# Nanobody substitutions against a bacterial DUF1902 domain-containing protein

The nanobody covered a surface of this bacterial DUF1902 domain-containing protein made up of several strands, a loop joining two of them, the N-terminus and part of a helix. All structures and outcomes here were computed rather than measured, and real binding may differ.

Target sequence: MSVIFEATIKVDNTNSWFIELKDTVDGRVELCEDLDVFEVKMLELSQDYGGNVDEVKWLKDDNVSPIIIDEIRIKMAQTKAKIEEERGESLTPKDSL

Starting nanobody: EVQLLESGGGEVQPGGSLRLSCAASGFTFDIAASSWYRQAPGKQREWVSTIKQDGTTHYAESVKGRFTISRDNAKNTLYLQMSSLRAEDTAVYYCATTVTYRVRGLKRSRRYWGQGTLVTVKP

Modelled complex:
């Protein structure tokens, strides 16, 4: 059985984006205001599975504009590159949009 | 006020069977899922099995085919039927229950833990 998390991009009533991170195995939900919080919550949830998550499914609410999606993708690429430089390792594609 | 109490642990020979129970009380929120976890000495806690609100079950690969999770809603009790037990199944077993609720329309969750019951599979 695969460990699958769902990361849903949402926009609040001030038009600021956030990520609803759901562990589909046990129903845990975390709200992540930025990618730093998302990384922390991803690690915290994954600890139940020995740090292994088989898939992160990226979803978005209907009211999330393509501009917001592009911003998040750029920030994720910048964060991935920074982490790989600092840690000397390549991150897996399942951590990206 | 929320309480989860495990029972049914003990010593067993390899190939033996045990049934664990987890009695739940005090829940006032929607239960999304109930799960079993285990922690062997010196190791990280490991997910074992989950039963969701809709009855869907999931198992870790290491226990699939040997363990069966079930729930009796009338008794508010979660079960784990363990069979074909092996030495590597020796651990403290914990039940956990995840509830969900909404704050200003946003979904949130909380996980409650029992205190654990020891299962020892003799060499």
């Amino acid at each position: 059985m695969s460990v699958i998390f769902e990361a849903t991009i949402k926009v609040d009533n001030t038009n600021s984006w956030f990520i609803e991170l759901k562990d589909t195995v046990d129903g845990r939900v975390e709200l992540c205001e930025d990618l730093d919080v998302f990384e922390v919550k991803m690690l915290e949830l994954s600890q139940d599975y020995g740090g292994n998550v088989d898939e992160v499914k990226w979803l978005k609410d209907d009211n999330v504009s393509p501009i917001i999606i592009d911003e998040i993708r750029i920030k994720m690429a910048q964060t991935k590159a920074k982490i790989e430089e600092e840690r000397g390792e390549s991150l897996t594609p399942k951590d990206s949009l | 006020e929320v309480q989860l109490l495990e029972s049914g642990g003990g010593e067993v020979q390899p190939g033996g069977s045990l049934r664990l129970s987890c009695a739940a009380s005090g829940f006032t929120f929607d239960i999304a899922a109930s799960s079993w976890y285990r922690q062997a000495p010196g190791k990280q806690r490991e997910w074992v099995s989950t039963i969701k609100q809709d009855g869907t079950t999931h198992y870790a690969e290491s226990v699939k085919g040997r363990f069966t999770i079930s729930r009796d809603n009338a008794k508010n009790t979660l079960y784990l039927q363990m069979s074909s037990l092996r030495a590597e199944d020796t651990a403290v077993y914990y039940c956990a229950t995840t509830v969900t609720y909404r704050v200003r329309g946003l979904k949130r969750s909380r996980r409650y833990w029992g205190q654990g019951t020891l299962v020892t599979v003799k060499p």

Numbering ran sequentially along each chain, without an antibody scheme. At the start, the binder's CDR3 loop lay along the target strand carrying Arg28, Val29 and Leu31, while its CDR2 loop and framework met target Met1, Val25, Asp26 and Asp48. Each step made substitutions in the binder and was compared with the best design so far.

Step 1. Tyrosine 59 to isoleucine and arginine 111 to aspartate, checked computationally, looked like a downgrade. Binder Tyr59 had only grazed target Met1, but binder Arg111 had formed salt bridges with target Asp26 and Asp48, despite lying near target Arg28. The variant could not be placed reliably, plausibly because an acid now faced two acids.

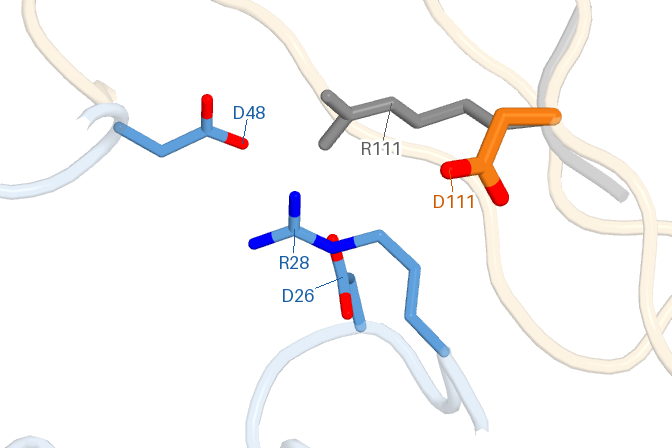
Arginine 111 (gray) to aspartate (orange), overlaid on the earlier pose, with target Asp26, Arg28 and Asp48 in blue. Dashes in these pictures mark polar contacts in a single prediction; some don't hold up in repeat predictions, and the text doesn't count them.

Step 2. Threonine 98 to isoleucine and leucine 106 to phenylalanine were predicted to make a looser binder. Binder Thr98 had hydrogen-bonded to the backbone of target Asp26, and binder Leu106 had rested against target Phe18 and Leu31. No dependable pose emerged. Isoleucine lacks threonine's hydroxyl and both new side chains were bulkier, so either could have interfered.

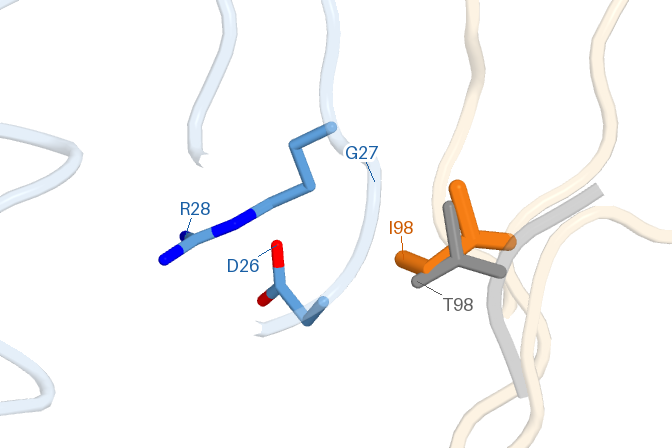
Threonine 98 to isoleucine, with target Asp26, Gly27 and Arg28.

Step 3. With histidine 58 to tyrosine and lysine 107 to leucine, the binder was expected to bind far more strongly. Binder Tyr58 kept histidine's contact with target Met1 and also reached Val25. Binder Leu107 still lay against target Val29 but no longer put a positive charge beside target Lys22. Wider packing and less repulsion may both have helped, and both substitutions were carried forward.

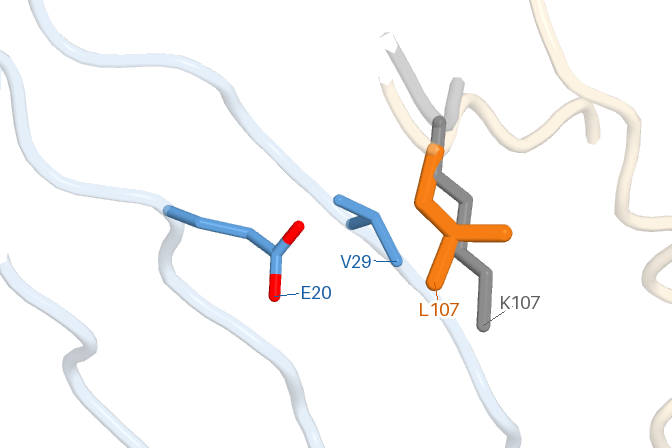
Lysine 107 to leucine, with target Glu20 and Val29.

Step 4. Serine 35 to arginine, leucine 106 to tryptophan and arginine 111 to asparagine sent predicted affinity sharply down. The binder's placement became uncertain. Asparagine could not replace the salt bridges of binder Arg111, while the two enlarged side chains may have crowded the target at Asp26 and at Phe18 and Leu31.

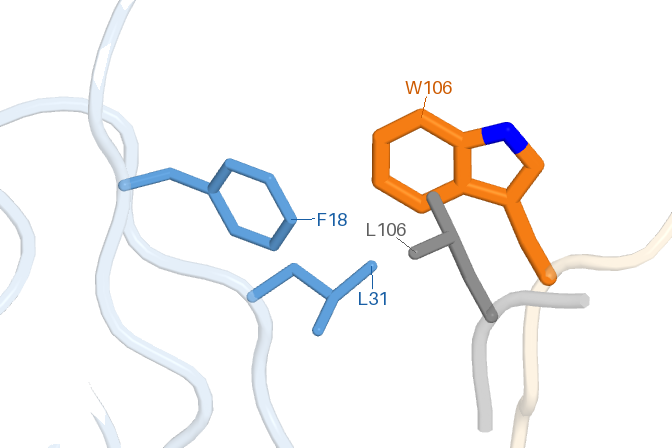
Leucine 106 to tryptophan, overlaid on the earlier pose, with target Phe18 and Leu31.

Step 5. Glutamine 53 to aspartate and leucine 107 to glutamate left modelled binding about unchanged. Binder position 53 made no consistent contact in either form. Binder Glu107 stayed against target Val29 and formed a salt bridge with target Lys22, but also approached target Glu20, so attraction and repulsion may have cancelled. The pair was not kept.

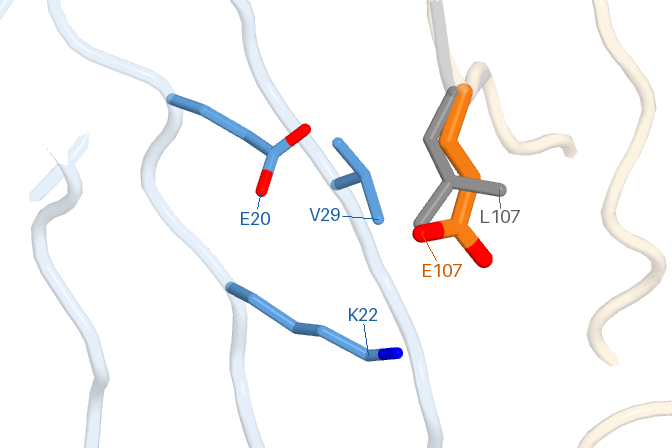
Leucine 107 to glutamate, with target Glu20, Lys22 and Val29.

Step 6. For tyrosine 58 to tryptophan and threonine 100 to leucine, the computed verdict was a large loss. Binder Tyr58 had covered target Met1 and Val25, whereas binder Thr100 had only brushed target Gly27. The larger ring may not have fitted, but without a trustworthy pose the cause remained open.

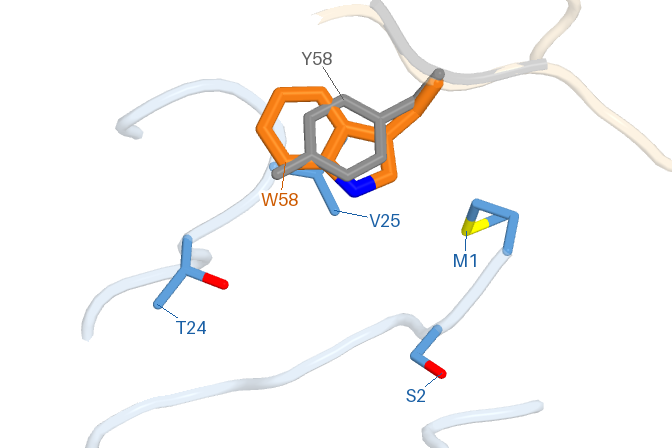
Tyrosine 58 to tryptophan, overlaid on the earlier pose, with target Met1 and Val25.

Step 7. Leucine 107 to valine and arginine 108 to lysine looked like a downgrade when modelled. Binder Val107 only skimmed target Glu20, Val29 and Leu31, where leucine had packed against Val29. Binder Lys108 preserved the contact with target Leu31, while binder Trp47 lost its packing against target Asp48. Valine's shorter reach was a plausible cause, though it was not tested alone.

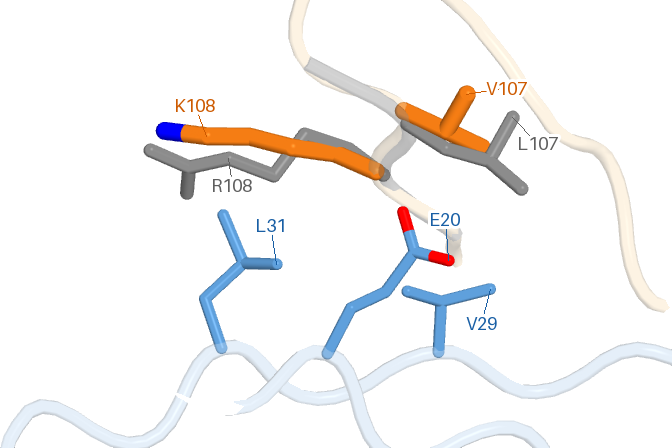
Leucine 107 to valine and arginine 108 to lysine, with target Glu20, Val29 and Leu31.

Step 8. Threonine 100 to glutamine, arginine 104 to serine and leucine 106 to arginine were predicted to make a tighter binder. Binder Gln100 hydrogen-bonded to the backbone of target Gly27, which threonine had scarcely reached. Binder Arg106 kept the packing against target Phe18 and Leu31 and added a salt bridge to target Asp12; arginine's hydrocarbon stem and charged tip can serve both roles. Binder position 104 had no lasting contact before or after. All three substitutions were carried forward.

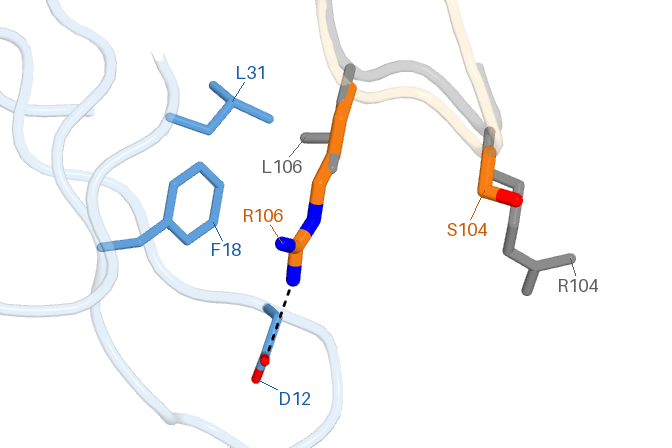
Leucine 106 to arginine and arginine 104 to serine, with target Asp12, Phe18 and Leu31.

Step 9. With tyrosine 58 to glycine, serine 109 to aspartate and arginine 111 to lysine, the binder was expected to bind far less strongly. No reliable complex was obtained. Glycine removed the ring covering target Met1 and Val25, and aspartate may have disrupted the hydrogen bond from binder Ser109 to the backbone of target Val29. Lysine kept the charge but perhaps could not span two acids as arginine had.

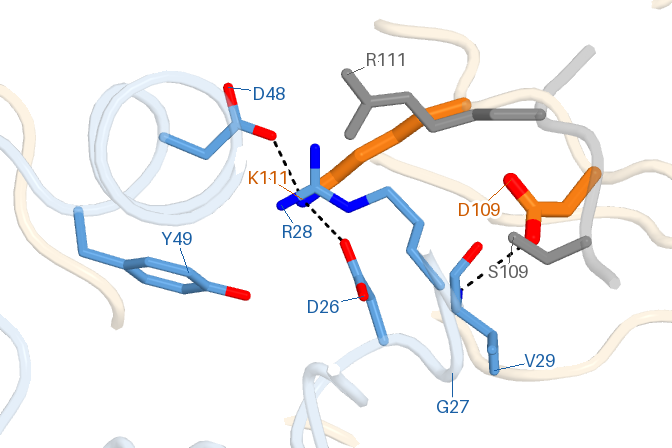
Arginine 111 to lysine and serine 109 to aspartate, with target Asp26, Arg28, Val29 and Asp48.

Step 10. Tyrosine 58 to glutamine and threonine 98 to lysine brought a steep drop in predicted affinity. The pose was left in doubt. The binder lost its aromatic contact with target Met1 and Val25, and lysine brought length and positive charge to a site beside target Arg28, either of which may have hurt.

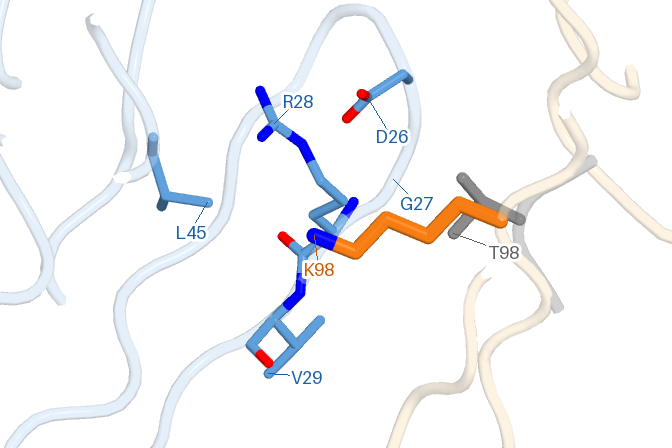
Threonine 98 to lysine, overlaid on the earlier pose, with target Asp26, Gly27 and Arg28.

Step 11. Tyrosine 58 to lysine and threonine 98 to glutamine greatly weakened modelled binding. The same contacts were at stake, and again the binder had no settled position. Glutamine is neutral, so charge at binder position 98 could not explain both results; extra length there or loss of the tyrosine ring could.

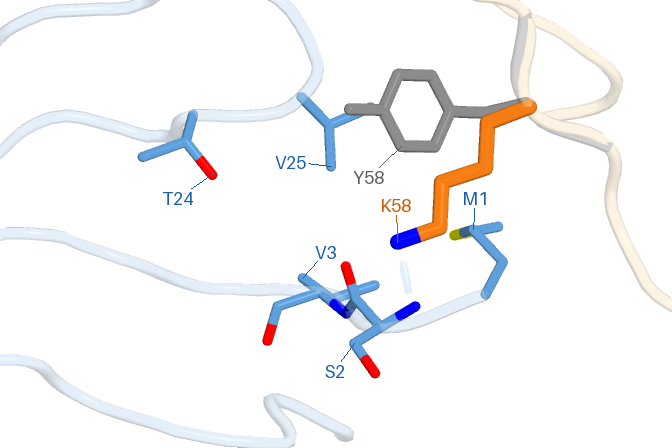
Tyrosine 58 to lysine, overlaid on the earlier pose, with target Met1 and Val25.

Step 12. For threonine 98 to tyrosine and arginine 106 to methionine, the predicted verdict was a heavy loss. Binder Thr98 had nestled against target Asp26, Gly27 and Arg28, probably leaving little room for a ring, and methionine could not keep the salt bridge to target Asp12. The new contacts could not be determined.

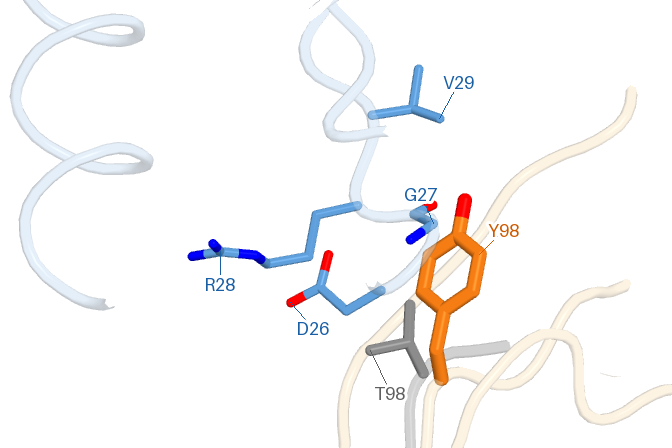
Threonine 98 to tyrosine, overlaid on the earlier pose, with target Asp26, Gly27 and Arg28.

Step 13. Leucine 107 to isoleucine and arginine 111 to glutamine, checked computationally, looked like a major downgrade. No convincing pose was found. Losing the charge that paired with target Asp26 and Asp48 was one likely cause, though isoleucine's different branching might also have spoiled the fit against target Glu20 and Val29.

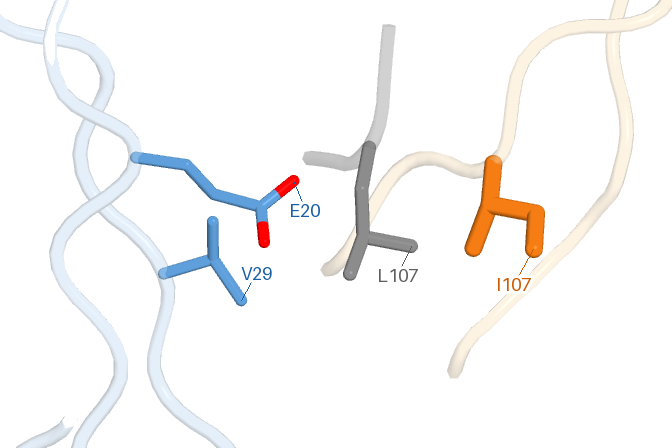
Leucine 107 to isoleucine, overlaid on the earlier pose, with target Glu20 and Val29.

Step 14. Alanine 33 to valine and leucine 107 to phenylalanine were predicted to make a far looser binder. Binder Ala33 had sat against target Asp26, and binder Leu107 against target Glu20 and Val29. Both substitutions added bulk at existing contacts, suggesting crowding, although the pose was too uncertain to show it.

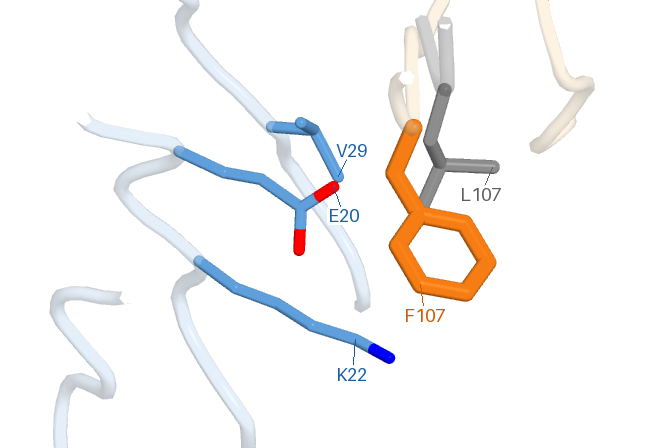
Leucine 107 to phenylalanine, overlaid on the earlier pose, with target Glu20, Lys22 and Val29.

Step 15. With lysine 52 to asparagine and glutamine 53 to aspartate, the binder was expected to bind more strongly. Binder Lys52 had hydrogen-bonded to the backbone of target Thr24, whereas Asn52 only grazed target Thr24 and Val25. Binder Asp53 made no stable contact, and binder Thr98 lost its hydrogen bond to target Asp26 and its packing against Gly27. The contacts did not explain the gain. Both substitutions were kept.

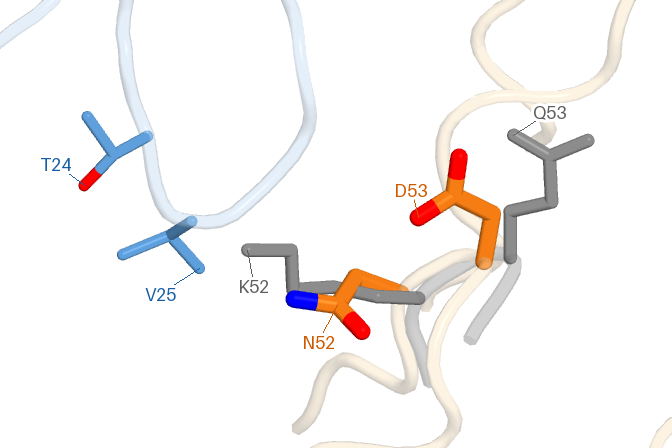
Lysine 52 to asparagine and glutamine 53 to aspartate, with target Thr24 and Val25.

Step 16. Alanine 32 to isoleucine and arginine 108 to phenylalanine sent computed affinity far down. Binder Ala32 had lightly touched target Asp26 and Gly27, and binder Arg108 had leaned on target Leu31. The variant could not be positioned with confidence; a bulkier group by the target loop or a rigid ring by the strand may have fitted poorly.

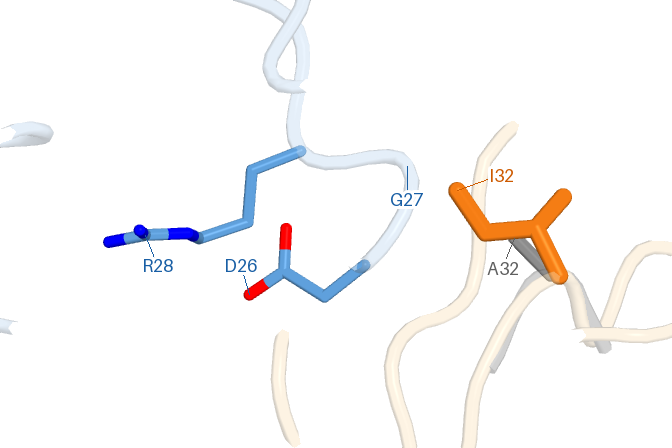
Alanine 32 to isoleucine, overlaid on the earlier pose, with target Asp26, Gly27 and Arg28.

The best design overall came from step 15 and carried Asn52, Asp53, Tyr58, Gln100, Ser104, Arg106 and Leu107. It was predicted to be far better than the start, with a confidently modelled interface.

Final nanobody: EVQLLESGGGEVQPGGSLRLSCAASGFTFDIAASSWYRQAPGKQREWVSTINDDGTTYYAESVKGRFTISRDNAKNTLYLQMSSLRAEDTAVYYCATTVQYRVSGRLRSRRYWGQGTLVTVKP

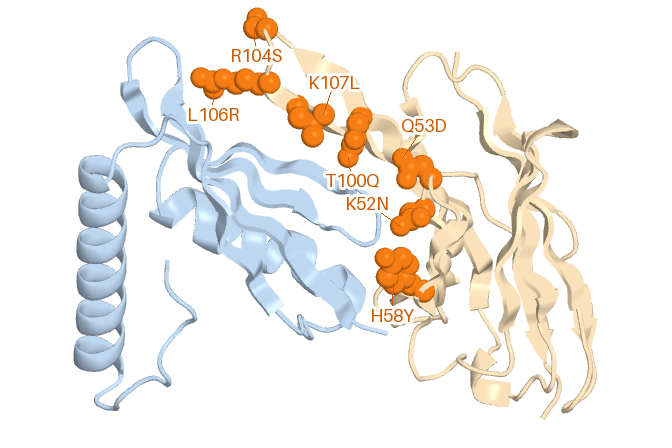
The final complex, with the target pale blue, the binder pale orange and side chains differing from the start as orange spheres.

The predictions favored a binder that paired with the target's acids while covering its hydrophobic patches, although no substitution was tested alone. Binder Arg111 bridged target Asp26 and Asp48, and binder Arg106 reached target Asp12 while lying against Phe18 and Leu31. Tyrosine at binder position 58 suited target Met1 and Val25, and leucine at 107 suited target Val29, where glutamate also seemed tolerated. Binder Gln100 and Ser109 supplied hydrogen bonds to the target backbone, the small binder residues Ala33 and Thr98 fitted against target Asp26, and framework Tyr37 and Trp47 met the target helix. The predictions disfavored designs that replaced binder Arg111 or Tyr58, enlarged binder positions 32, 33, 35 or 98, shortened 107 to valine, or put aromatic rings at 106 to 108.